Student: The target is a DUF2188 domain-containing protein from Devosiaceae: MANQHHFIVNHRDDIWQYTFRGSIFAHFTSRQAAIDAAIEAARATNEPYVQVIVQDADMKQELVWRPDGDEAPSA
The starting binder has 92 residues: SAAALRAFRALIKIIRIAVRFQLSPSLRGAGRRLFRRLRRIVRESKSKEEAARLFKRVVERFFKKHGAVPLLSEEYLELYRAGFEEEKARLQ
How does it sit?

Tutor: Its first helix rests against the target's helix and sheet, with binder Ile14 meeting target Phe20, Phe25 and Ala41. A short binder strand pairs with the target's backbone at Ile24 and Ala26, and the following loop and fourth helix reach target Arg21. None of these binders has been made or tested; all structures and outcomes are predictions.

Student: Is the binder mutant Ala10Ile with Glu75Gly expected to keep, gain or lose binding?

Tutor: It is expected to lose a great deal, and has no reliable placement. Binder Ala10 only grazes target Ala44 and Thr45, while Glu75 forms a salt bridge with target Arg21. Glycine cannot make that bridge, but either mutation could be responsible.

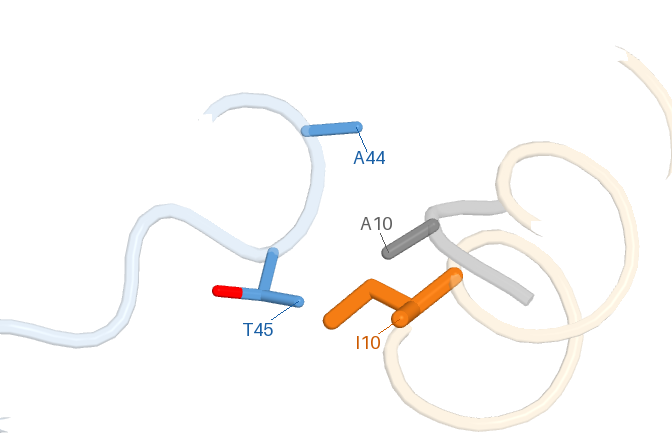
Ala10Ile near target Ala44 and Thr45, with the old side chain gray, the new one orange and target residues blue. Here and below, any dashes link polar atoms that lie close in one sampled model; the text counts only contacts that most of the models share.

Student: Would Ala10Glu with Gln22Asn outcompete the incumbent, still our starting design?

Tutor: No, it is predicted to lose badly, with no clear docking. Binder Gln22 hydrogen-bonds to the backbone of target Ala26 and touches Phe28. The shorter asparagine may not reach, though the new charge at position 10 could also matter.

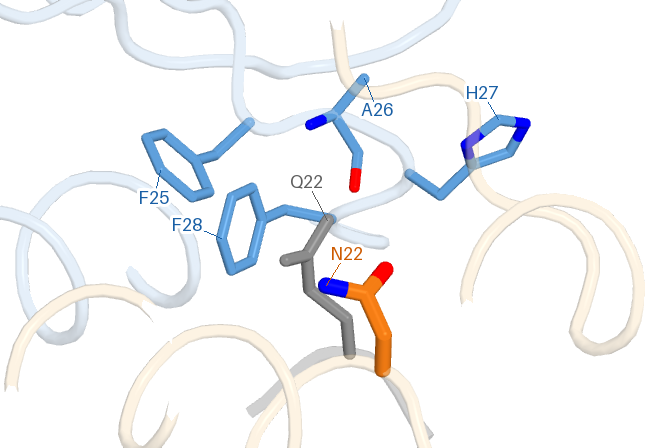
Gln22Asn with target Phe25, Ala26, His27 and Phe28.

Student: Does Ala68Thr with Val69Lys make the binder stick better?

Tutor: Yes, predicted binding improves, and this becomes the incumbent. Binder Thr68 touches target His27, as alanine did. Lys69 only skims the target's strand, without valine's backbone hydrogen bond to target Ala26, so the contacts don't explain the gain.

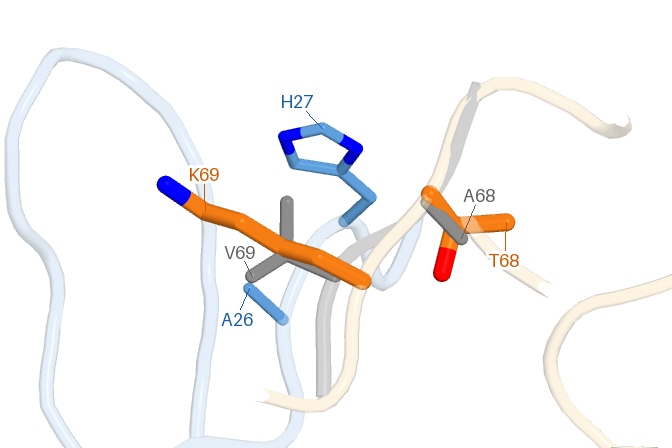
Val69Lys and Ala68Thr beside target Ala26 and His27.

Student: Would Phe21Met with Leu72Ser compromise its hold?

Tutor: Yes, severely in the prediction, which leaves its position unresolved. Binder Phe21 lies against target Phe28, Asp36, Ala37 and Glu40, whereas Leu72 hardly reaches the target. Flexible methionine may replace a flat ring poorly, but neither mutation appears alone.

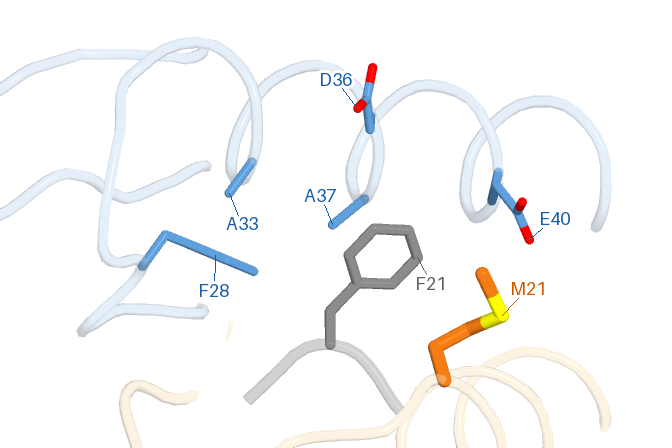
Phe21Met laid onto the earlier design's pose, near target Phe28, Asp36, Ala37 and Glu40.

Student: Does Leu79Glu confer improved recognition?

Tutor: No, predicted recognition worsens sharply, and no dependable pose emerges. Binder Leu79 rests on target Arg21. Glutamate might seem a natural partner, but arginine also has a hydrocarbon stem, which leucine probably covers while binder Glu75 already pairs with the charge.

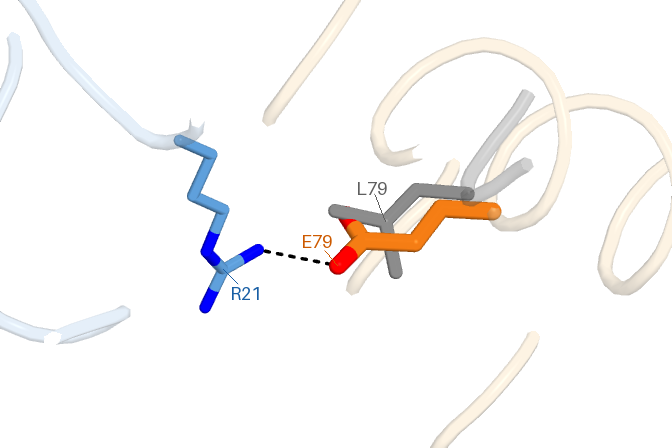
Leu79Glu beside target Arg21.

Student: Should Ile14Val with Tyr76Arg keep, gain or lose binding?

Tutor: A heavy loss is predicted, with no settled arrangement. Binder Ile14 and Tyr76 both touch target Phe20 and Phe25. Shrinking one and charging the other plausibly spoils their cover of this greasy patch, though their shares are unknown.

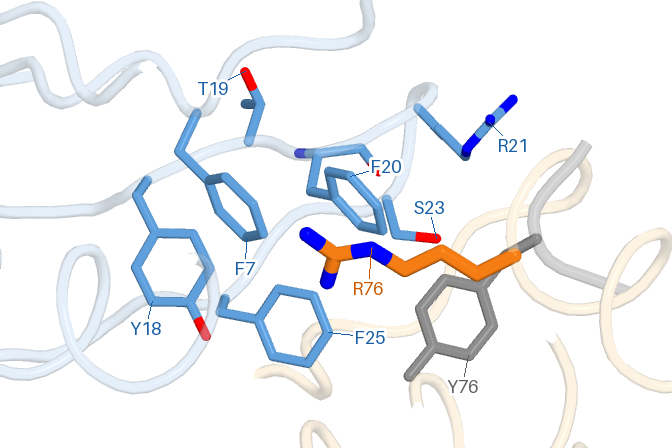
Tyr76Arg laid onto the earlier design's pose, near target Phe20, Arg21, Ser23 and Phe25.

Student: Would Ile17Val outcompete the incumbent?

Tutor: No, it is predicted to lose, though not drastically. Binder Ile17 touches target Ala37, Glu40 and Ala41; valine, a carbon shorter, gives up Ala37. Binder Ala10 and Ile14 pick up target Thr45, apparently without making up the difference.

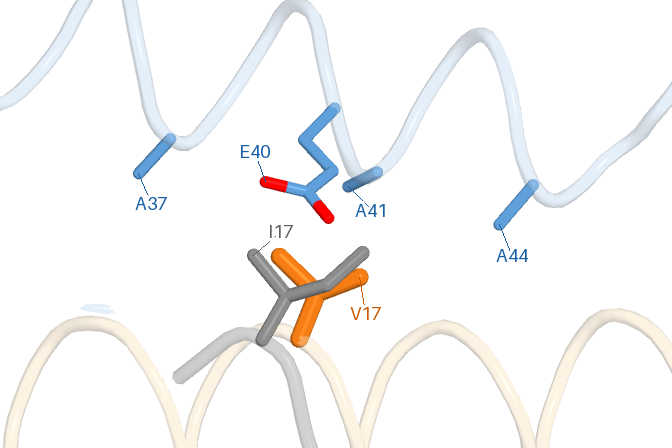
Ile17Val against target Ala37, Glu40, Ala41 and Ala44.

Student: Does Ile17Lys make it stick better?

Tutor: No, computed binding is far worse, and the placement becomes uncertain. Target Glu40 offers an opposite charge, but isoleucine also sits against target Ala37 and Ala41. I infer that this spot favors a nonpolar fit over a possible salt bridge.

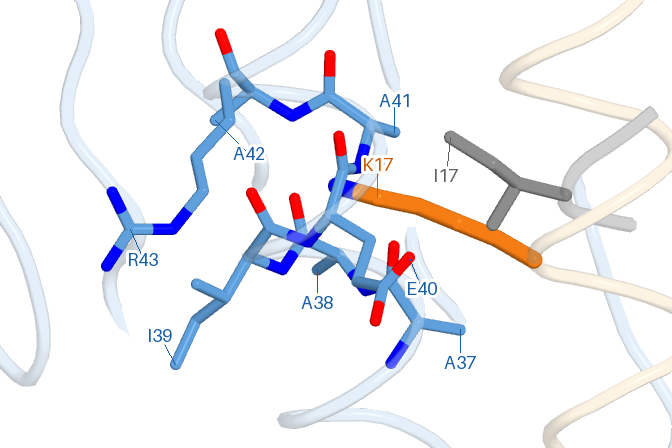
Ile17Lys laid onto the earlier design's pose, near target Ala37, Glu40 and Ala41.

Student: Would Phe35Met compromise the hold?

Tutor: Unlikely; the predicted hold tightens greatly, making this the incumbent. Position 35, in the binder's second helix, has no lasting target contact with either side chain. Methionine might help the binder's own packing, but the interface offers no explanation.

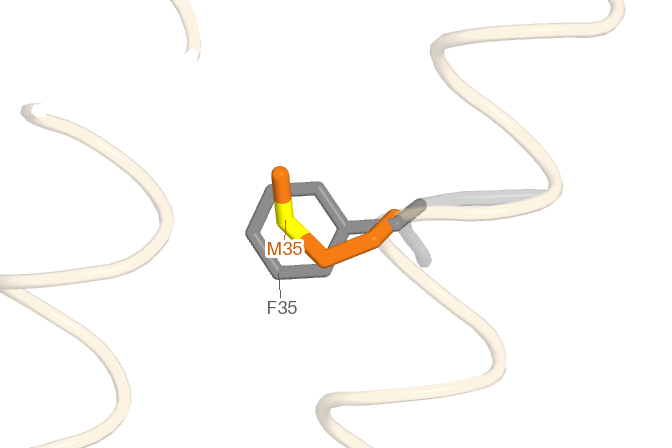
Phe35Met, with no target residue close enough to be drawn.

Student: Does Phe21Gly with Lys69Val improve recognition?

Tutor: No, modelled recognition falls steeply. Binder Phe21 covers target Asp36, Ala37 and Glu40, while glycine merely brushes Phe28. Restoring Val69 also loosens contact with target Ala26 and His27. I suspect the missing ring most, since the starting design docks with valine, but the effects aren't separated.

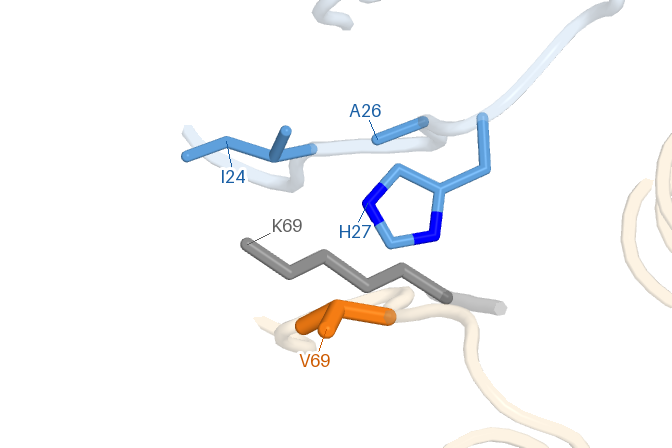
Lys69Val beside target Ile24, Ala26 and His27.

Student: Is Ala18Trp expected to keep, gain or lose binding?

Tutor: It is expected to lose much of it, with no convincing pose. Binder Ala18 sits directly against target Phe25. Aromatic rings can stack well, but a spot that a methyl group already fills probably has no room for tryptophan.

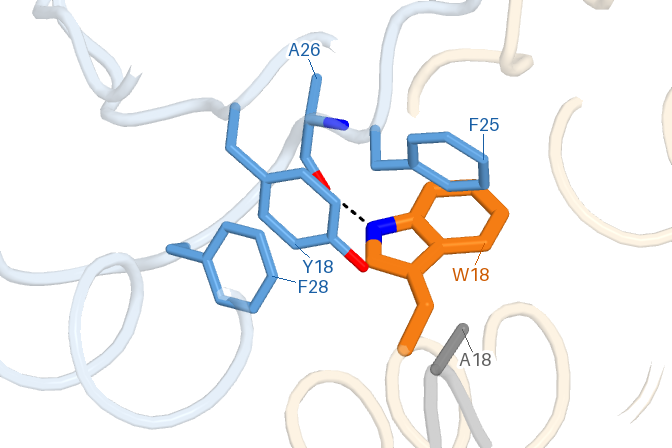
Ala18Trp with target Tyr18, Phe25, Ala26 and Phe28.

Student: Would Ile17Trp with Glu75Tyr outcompete the incumbent?

Tutor: No, it is predicted to trail far behind, without a definite placement. In this incumbent, binder Ile17 touches target Glu40, and Glu75 still bridges to target Arg21. Tryptophan may crowd the target's helix, and tyrosine removes the charge pair; either might suffice.

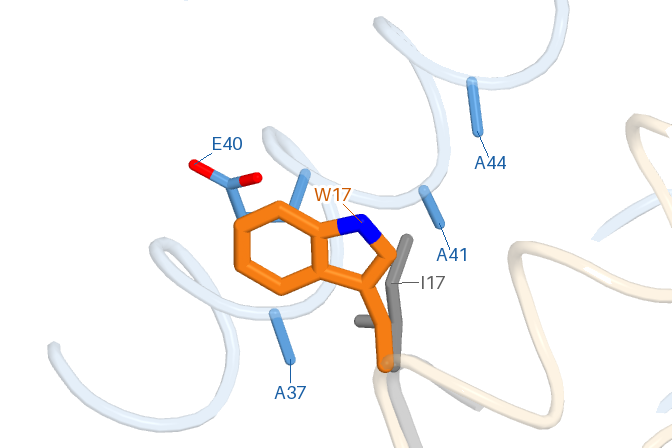
Ile17Trp laid onto the earlier design's pose, near target Ala37, Glu40, Ala41 and Ala44.

Student: Does Ile17Leu with Ala18Pro make it stick better?

Tutor: No, predicted binding is much worse, and the docking is unclear. These binder positions face target Glu40 and Phe25, respectively. Proline lacks the backbone hydrogen a helix needs and may distort this one, so we cannot judge leucine separately.

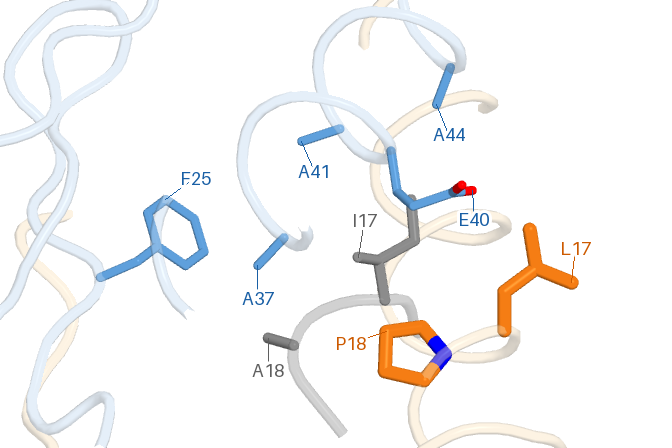
Ile17Leu and Ala18Pro laid onto the earlier design's pose, near target Phe25, Ala37, Glu40 and Ala41.

Student: Would Ala10Leu with Leu71Phe compromise the hold?

Tutor: Yes, the computed hold weakens greatly. Binder Leu10 reaches target Phe20 and Thr45, and Phe71 keeps the backbone bond to target Ile24. Despite some other new contacts, binder Ile14 loses target Ala41, and binder Thr68 and Lys69 lose their contacts with target Ala26. The added bulk may shift the whole binder.

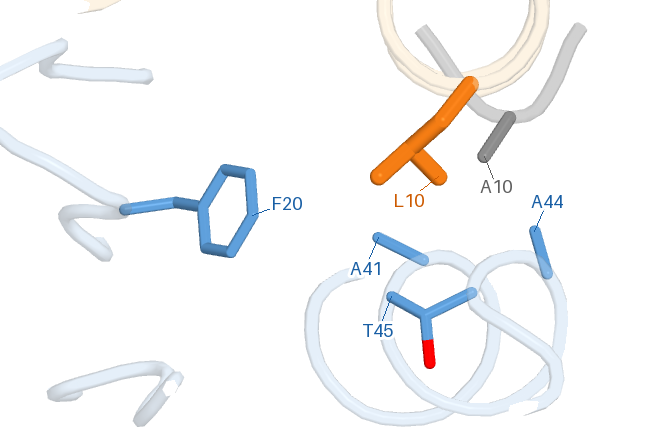
Ala10Leu with target Phe20, Ala41, Ala44 and Thr45.

Student: Does Lys13Arg with Pro70Val improve recognition?

Tutor: Yes, predicted recognition improves, giving a new incumbent. Binder Arg13 still touches target Ala44, and Val70 still touches target Phe25. Binder Lys69 gains a backbone hydrogen bond to target Ala26, and Leu71 settles against target Ile24, although Thr68 leaves target His27. Valine suits strands better than proline and may improve the pairing, but arginine could contribute too.

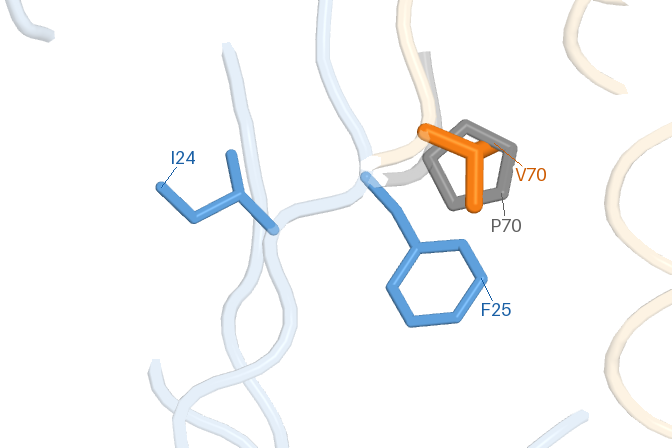
Pro70Val beside target Ile24 and Phe25.

Student: Should Ile17Asn with Tyr76Leu keep, gain or lose binding?

Tutor: A large loss is predicted. Binder Asn17 retains target Glu40, and Leu76 adds target Arg21 and Ser23 to tyrosine's contact with Phe20. The contacts alone don't explain the drop; a polar group at 17 or the missing ring at 76 might.

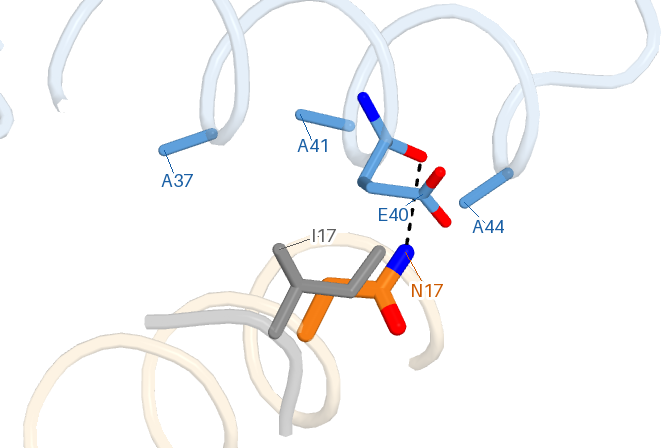
Ile17Asn against target Ala37, Glu40, Ala41 and Ala44.

Student: Which design is best overall?

Tutor: The one carrying Lys13Arg, Phe35Met, Ala68Thr, Val69Lys and Pro70Val, predicted to bind far better than the start, with a confidently modelled interface: SAAALRAFRALIRIIRIAVRFQLSPSLRGAGRRLMRRLRRIVRESKSKEEAARLFKRVVERFFKKHGTKVLLSEEYLELYRAGFEEEKARLQ

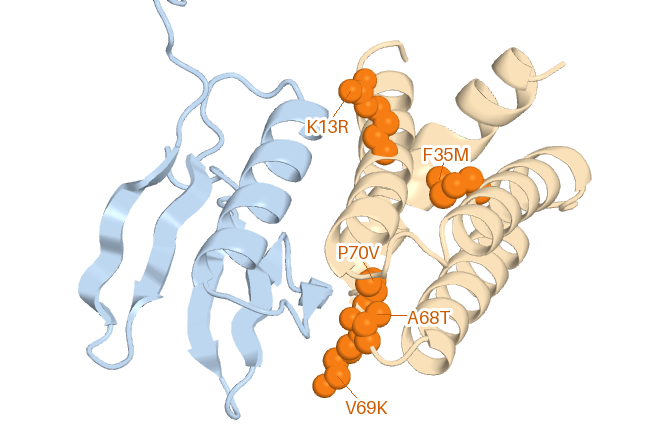
The final complex, target pale blue and binder pale orange, with side chains that differ from the start as orange spheres.

Student: So what does this target want from a binder?

Tutor: The predictions favor nonpolar cover for target Phe20 and Phe25, supplied by binder Ile14, a small Ala18, Val70 and aromatic Tyr76. Against the target's helix, they favor isoleucine at binder position 17 and a ring at 21. Binder Gln22 and the strand through Lys69 and Leu71 hydrogen-bond to the target's exposed backbone. Around target Arg21, binder Ser73 offers hydrogen bonds, Glu75 a negative charge and Leu79 a greasy surface. Methionine is favored at binder position 35, away from the interface.

Single mutations argue against valine or lysine at binder position 17, tryptophan at 18 and glutamate at 79. Paired mutations suggest, less firmly, avoiding enlargement of binder Ala10, shortening of Gln22, proline in the first helix, and removal of the rings at 21 and 76 or the charge at 75.